A binder for this Hpt domain-containing protein from an Acidobacteriaceae bacterium faces a mixed chemical problem. The site is a helical surface where oily side chains lie beside charged and polar ones, and covering the former can mean stripping water from the latter. All structures here are computed, so every effect on binding is a prediction rather than a measurement.

The target sequence: MKTISRIVQELLPAYLTARKHELPIMTDLLDASDFEQLRILGHNLKGSGRSFGLAELSRIGAALEHSAEQADPVSFTHELTRLRDYLDHAGSSQQPDEQQPDEGVA

The starting minibinder: MEEEDKEIKEIIIKAIETFIEILELIIKLIEENPDFNSELLKEAEKALKMFKKELKKLKKKGSKKEAKKVFVIMQSIQDSFLEEFLSEVEEED

Backbone model:
């Protein structure tokens, strides 16, 4: 119990940073109408978000996956905006043990 | 168009470098917790070696389209490993 909480806290900033770097990549894939790759990324986000205990992130991943399965760029764009907003707020507030807030600033 | 290819390729490279940093952190965490089994460490080290090798290939001759495909594959491997790692942590607890 306590060990998993510490490990999640140590990994979470790097995990979220990786997700932020992926936003422009997802935009580029969407511009290319590569819905198969977008589906895979949404599916992966659904799973990894759940593993980190981030229910909202997991739901966004599921919505991205669904939008890609439907090849729906309007719906996908809406969910991608939702993801960006989530990451902007989560990234600035995800400091382990709240002792180093400066590291949460991008 | 060629400037756009370089920009997205650089973004993908940075994303993959972050994947490498995550794997290095996971290896450190496994080594700090002797209750983890050695198979998990072997898997993490294998993934790290593969990611570093693929990153070097991408920097040399990756097209934009190849870079995006490589990125999605590596992201899938990273996320699958994270899910497995976090599940093992819970069971070892």
């Amino acid at each position: 119990m306590k060990t998993i909480s510490r490990i999640v806290q140590e990994l979470l900033p790097a995990y979220l940073t990786a997700r932020k770097h992926e936003l422009p990549i997802m935009t580029d894939l969407l511009d290319a109408s590569d819905f198969e790759q977008l589906r895979i990324l949404g599916h992966n986000l659904k799973g990894s978000g759940r593993s980190f205990g981030l229910a909202e992130l997991s739901r966004i991943g599921a919505a991205l996956e669904h939008s890609a399965e439907q090849a729906d760029p309007v719906s996908f764009t809406h969910e991608l905006t939702r993801l960006r907003d989530y990451l902007d707020h989560a990234g600035s507030s995800q400091q382990p043990d709240e002792q180093q807030p400066d590291e949460g600033v991008a | 168009m060629e400037e756009e290819d370089k920009e997205i390729k650089e973004i993908i490279i940075k994303a993959i470098e972050t994947f490498i940093e995550i794997l290095e952190l996971i290896i450190k965490l496994i080594e700090e917790n002797p209750d983890f089994n050695s198979e998990l460490l072997k898997e993490a080290e294998k993934a790290l070696k593969m990611f570093k090798k693929e990153l070097k290939k991408l920097k040399k001759k990756g097209s934009k389209k190849e870079a995006k495909k490589v990125f999605v594959i590596m992201q899938s491997i990273q996320d699958s490993f994270l899910e497995e790692f976090l599940s093992e942590v819970e069971e070892e607890d």

The minibinder meets the target mainly through its first and third helices. Each design is compared with the reference, the best so far, which is initially the starting sequence. Substitutions are always in the binder, and target residues are identified as such.

Problem: What happens with leucine in place of Phe71 and glutamate in place of Asp93? The ring rests on target Glu22, Ile25 and Leu41, and the aspartate on target Met1.

Solution: Predicted affinity is about the same, so the reference stays. Leu71 keeps only target Ile25, while Glu93 grazes the start of the target chain. A smaller oily group appears adequate at 71.

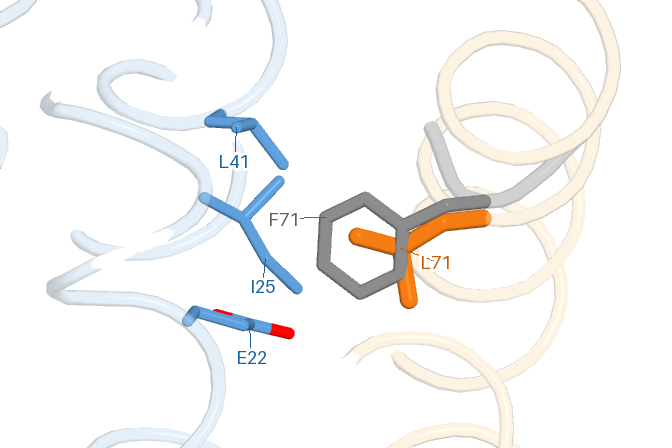
Leucine in place of Phe71 beside target Glu22, Ile25 and Leu41, with the old side chain gray, the new one orange and target residues blue. Only one of the repeated predictions is pictured each time, with dashes for its possible hydrogen bonds; the discussion ignores those that don't recur across predictions.

Problem: Neither Asn33 nor Lys64 touches the target steadily. What about phenylalanine and leucine, respectively, in their place?

Solution: The modelled interaction holds level, and neither is kept. Phe33 reaches target Thr3, perhaps too peripheral a contact to matter, and Leu64 finds no lasting partner.

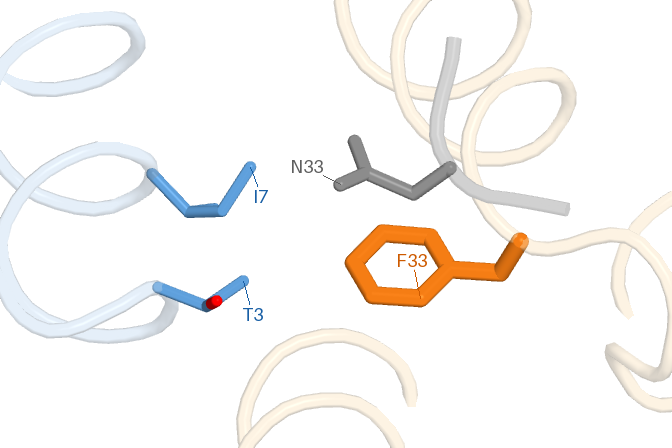
Phenylalanine in place of Asn33, with target Thr3 and Ile7.

Problem: Lys68 pairs with target Asp28 and leans on Leu29, Phe71 covers the target's Ile25 patch, and Phe85 covers target Ile7 and Leu11. How do methionine, lysine and isoleucine fare in their respective places?

Solution: There is no clear predicted gain or loss, and the reference stands. Met68 lies against target Ile25 and Leu29, while Ile85 hardly reaches target Ile7. Lys71 retains target Ile25 and forms a salt bridge with target Glu22, which may offset the one given up.

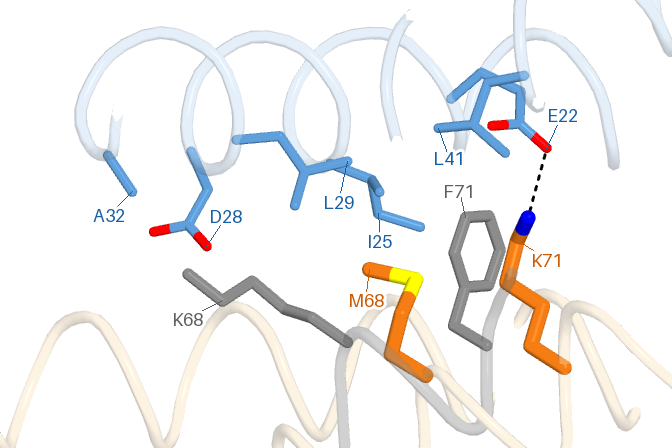
Lysine in place of Phe71 and methionine in place of Lys68, with target Glu22, Ile25, Asp28 and Leu29.

Problem: What follows from leucine in place of Phe19, which touches target Ala18, and asparagine in place of Leu86, which touches target Ser51 and Phe52?

Solution: Predicted affinity hardly moves, and both are set aside. Leu19 only brushes the target. Asn86 hydrogen-bonds to the side chain and backbone of target Ser51, possibly compensating for lost oily contact.

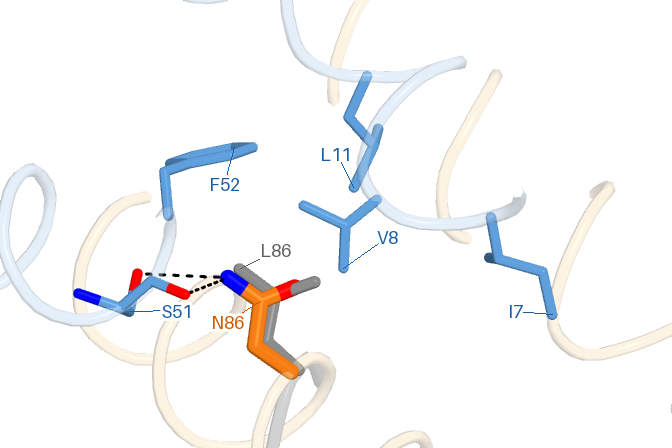
Asparagine in place of Leu86, near target Ser51 and Phe52.

Problem: Leu82 sits against target Tyr15 and Phe52, and Leu86 against target Ser51 and Phe52. What of phenylalanine in place of the first and methionine in place of the second?

Solution: The design is expected to bind much like the reference, which remains. Phe82 meets the same aromatic partners, and Met86 exchanges target Phe52 for Val8. This patch seems to accept different hydrophobic shapes.

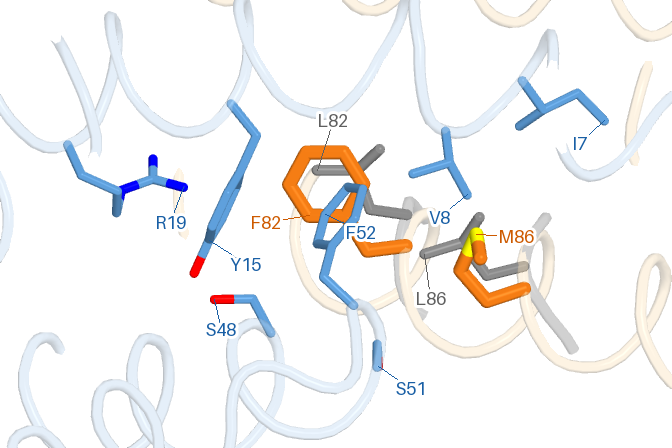
Phenylalanine in place of Leu82 and methionine in place of Leu86, with target Val8, Tyr15, Ser51 and Phe52.

Problem: Ile11 contacts target Pro24 and Ile25, whereas Glu91 has no steady partner. What does threonine in place of Ile11 do, alongside alanine in place of Glu91?

Solution: The modelled interaction is essentially unchanged, so neither carries forward. Thr11, branched like isoleucine, preserves the same contacts, and Ala91 stays out of the interface.

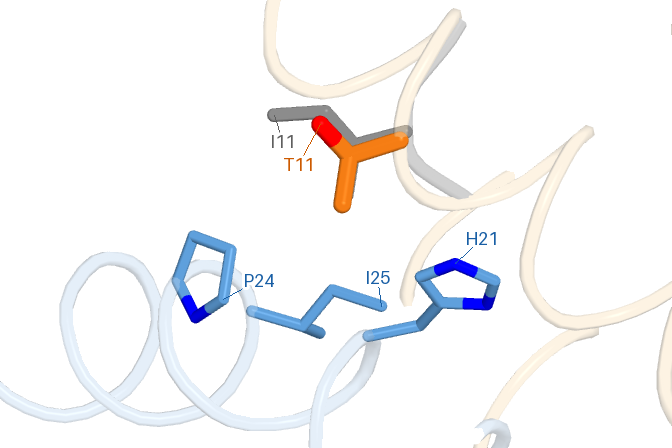
Threonine in place of Ile11, with target Pro24 and Ile25.

Problem: How does the binder respond to glutamine in place of Ile8, lysine in place of Leu25 and threonine in place of Phe71? Ile8 touches target Ile25 and Asp28, Leu25 touches target Leu11, and Phe71 spans target Glu22, Ile25 and Leu41.

Solution: A large predicted loss follows, and the design is dropped. Gln8 and Thr71 scarcely reach the target, while Lys25 brings a charge near target Leu11 and Ala14. Poorer coverage of target Ile25 is a plausible cause, though no substitution can be blamed alone.

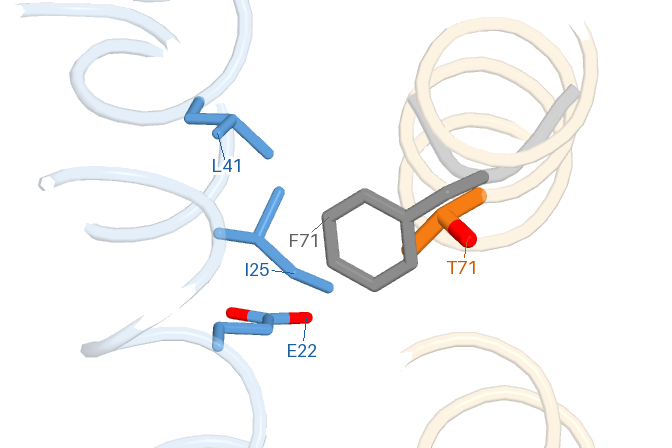
Threonine in place of Phe71, with target Glu22, Ile25 and Leu41.

Problem: Ile12 rests on target Ile25, and Val72 on target Gln37, Ile40 and Leu41. What comes of valine in place of Ile12 and phenylalanine in place of Val72?

Solution: Predicted affinity decreases, leaving the reference in place. Val12 keeps its contact, but Phe72 holds only target Gln37, and nearby Ser76 loses its hydrogen bond to target Asn44. The ring may be too bulky here.

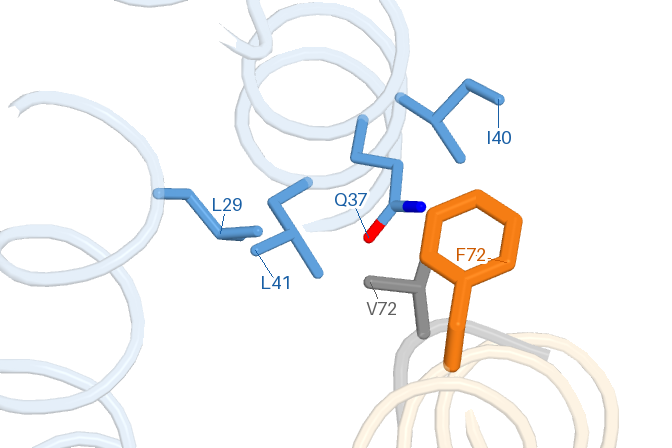
Phenylalanine in place of Val72, with target Gln37, Ile40 and Leu41.

Problem: What about valine in place of Thr18 and histidine in place of Leu29? The old residues touch target Ala18 and Leu11, respectively.

Solution: This design is expected to be a stronger binder and becomes the reference. Val18 covers target Ala14 as well as Ala18, and His29 lies against target Ile7. Exchanging a hydroxyl for a methyl probably suits the small, nonpolar alanines, although histidine may share the credit.

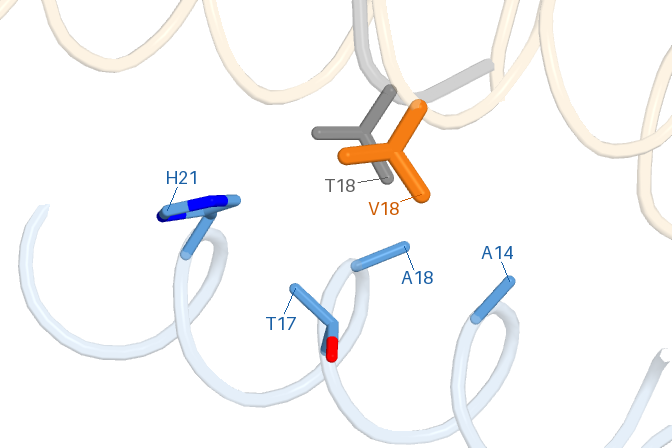
Valine in place of Thr18, with target Ala14, Thr17 and Ala18.

Problem: Gln75 hydrogen-bonds to target Glu22 and Asn44 and touches Leu41, while Val89 rests on target Ile4. What results from asparagine in place of Gln75 and alanine in place of Val89?

Solution: The modelled interaction gets weaker, and the pair is discarded. Asn75 keeps target Leu41 but loses Glu22, bonding to target Asn44 only through backbone. Ala89 makes just glancing contact. The shorter amide may be unable to bridge its polar partners.

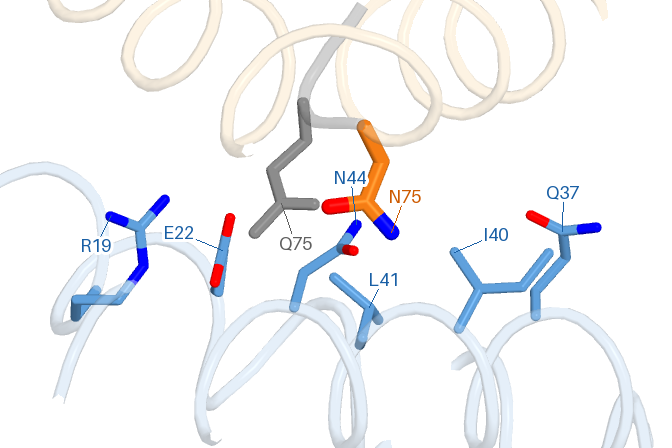
Asparagine in place of Gln75, with target Glu22, Leu41 and Asn44.

Problem: What is the effect of tyrosine in place of Phe19, lysine in place of Glu21 and asparagine in place of Asp79? Phe19 touches target Ala18, Glu21 has no regular partner, and Asp79 lies against target Asn44 and hydrogen-bonds to target Ser48.

Solution: Predicted affinity increases, and all three enter the reference. Tyr19 keeps target Ala18 and adds a hydrogen bond to target Glu22. Asn79 keeps target Ser48 and also bonds to the backbone of target Asn44, while Lys21 remains unengaged. The added hydrogen-bond donors likely help, but their contributions cannot be separated.

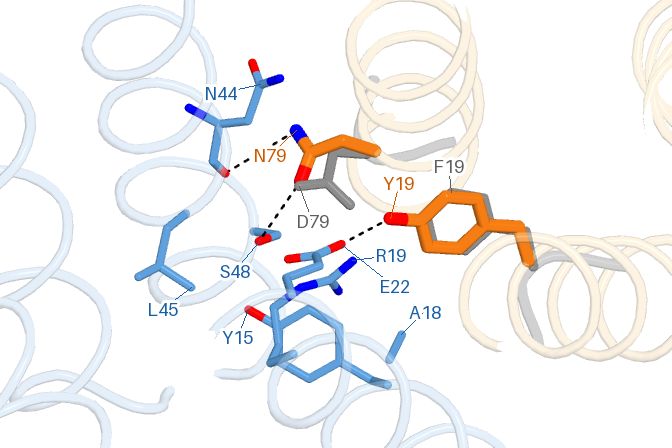
Asparagine in place of Asp79 and tyrosine in place of Phe19, with target Ala18, Glu22, Asn44 and Ser48.

Problem: Ser76 hydrogen-bonds to target Asn44, and Leu82 now touches target Leu11, Tyr15 and Phe52. How do threonine in place of Ser76 and isoleucine in place of Leu82 compare?

Solution: Predicted binding stays comparable, and the reference is retained. Thr76 preserves the hydrogen bond and Ile82 the aromatic contacts, as fits such conservative changes.

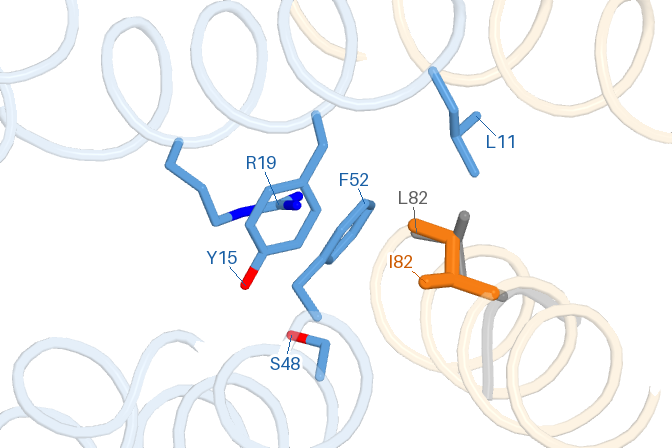
Isoleucine in place of Leu82, with target Leu11, Tyr15 and Phe52.

Problem: What happens with alanine in place of Ile12, isoleucine in place of Ala15 and tyrosine in place of Phe85? Ile12 rests on target Ile25, Ala15 skims target His21 and Ile25, and Phe85 covers target Ile7 and Leu11.

Solution: The design is expected to be a weaker binder and is not kept. Ile15 settles against target His21, Glu22 and Ile25, but Ala12 nearly loses contact, and Tyr85 lets go of target Leu11. The extra bulk at 15 may fail to compensate, or may crowd the polar contacts nearby.

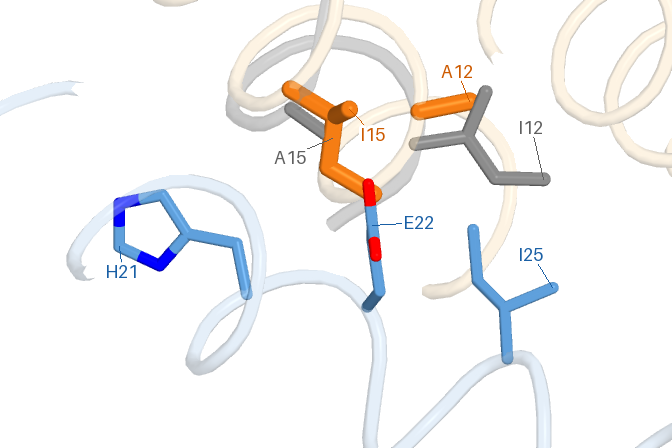
Isoleucine in place of Ala15 and alanine in place of Ile12, with target His21, Glu22 and Ile25.

Problem: Lys14 touches target His21, Phe71 the patch around target Ile25, and Leu86 target Ser51 and Phe52. What about valine in place of Lys14, with glutamine in place of both Phe71 and Leu86?

Solution: Predicted affinity decreases sharply, so the reference holds. Val14 keeps its partner, Gln71 retains only target Ile25, and Gln86 is almost disengaged. Unlike the earlier Lys71 and Asn86, neither glutamine forms a polar bond to the target, which may leave the lost packing uncompensated.

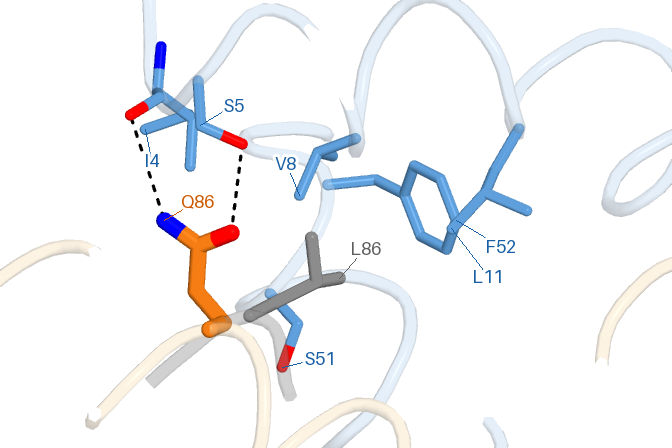
Glutamine in place of Leu86, with target Ile4, Val8, Ser51 and Phe52.

Problem: What do aspartate in place of Tyr19 and leucine in place of Glu83 bring? The tyrosine touches target Ala18 and bonds to target Glu22, and the glutamate lies over target Gly47 and Ser48.

Solution: They bring a predicted loss and are left behind. Both new residues make only faint contact. Asp19 also replaces a hydrogen-bond donor with a negative charge, probably a poor match for target Glu22.

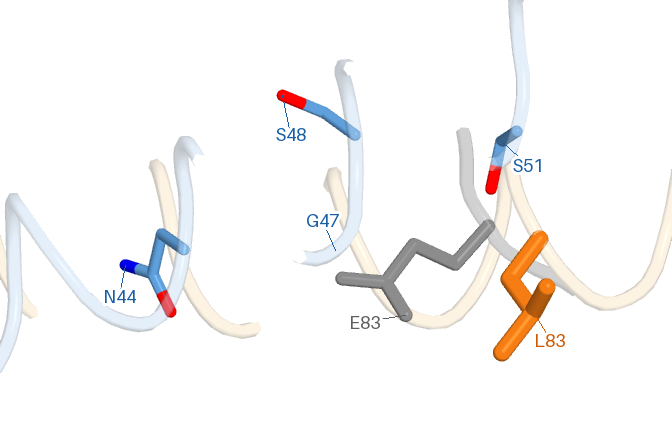
Leucine in place of Glu83, with target Gly47, Ser48 and Ser51.

Problem: Val89 touches target Ile4, and Glu92 has no steady contact. What follows from alanine in place of Val89 and isoleucine in place of Glu92?

Solution: The modelled interaction gets stronger, making this the new reference. Ala89 still meets target Ile4, and Ile92 merely grazes target Thr3. Elsewhere, Asp93 gains a hydrogen bond to the backbone of target Thr3, suggesting that the binder's tail settles differently. Since Ala89 also appeared in a design predicted to be weaker, its value may depend on the accompanying changes.

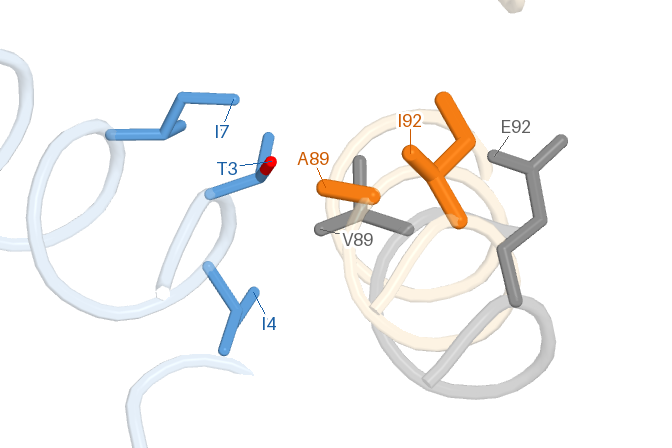
Alanine in place of Val89 and isoleucine in place of Glu92, with target Thr3, Ile4 and Ile7.

This last design is the best overall, with a large predicted gain over the start. It carries Val18, Tyr19, Lys21, His29, Asn79, Ala89 and Ile92.

Its sequence: MEEEDKEIKEIIIKAIEVYIKILELIIKHIEENPDFNSELLKEAEKALKMFKKELKKLKKKGSKKEAKKVFVIMQSIQNSFLEEFLSEAEEID

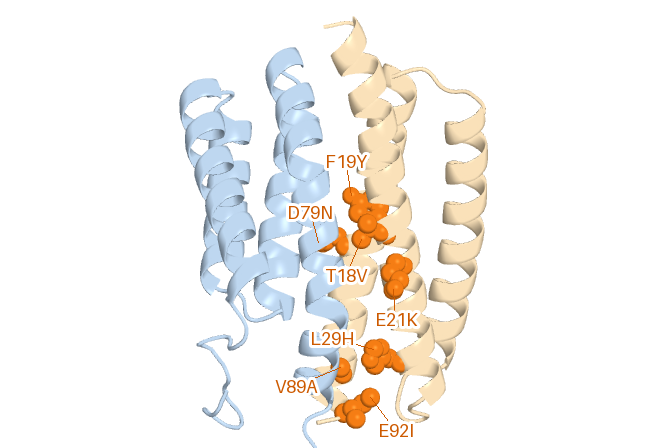
The final complex, with the target pale blue, the binder pale orange and side chains that differ from the start as orange spheres.

Because substitutions come in groups, the preferences at individual positions are inferences. The predictions favor hydrophobic cover of target Ile25 and its surroundings by binder positions 8, 12 and 71, with compact valines at 18 and 72. At the other end, oily residues at 82, 85 and 86 cover target Ile7, Leu11, Tyr15 and Phe52, with some freedom of shape.

They also favor well-placed hydrogen-bond donors: binder Tyr19 and Gln75 for target Glu22, and binder Gln75, Asn79 and a hydroxyl at 76 for the region of target Asn44 and Ser48. His29 and the tail bearing Ala89 and Ile92 are worth retaining too.

The modelled losses argue against a bulky ring at 72, a shorter amide at 75, an acid at 19 or alanine at 12. Above all, they discourage replacing several hydrophobic contacts with polar side chains that find no bonding partner.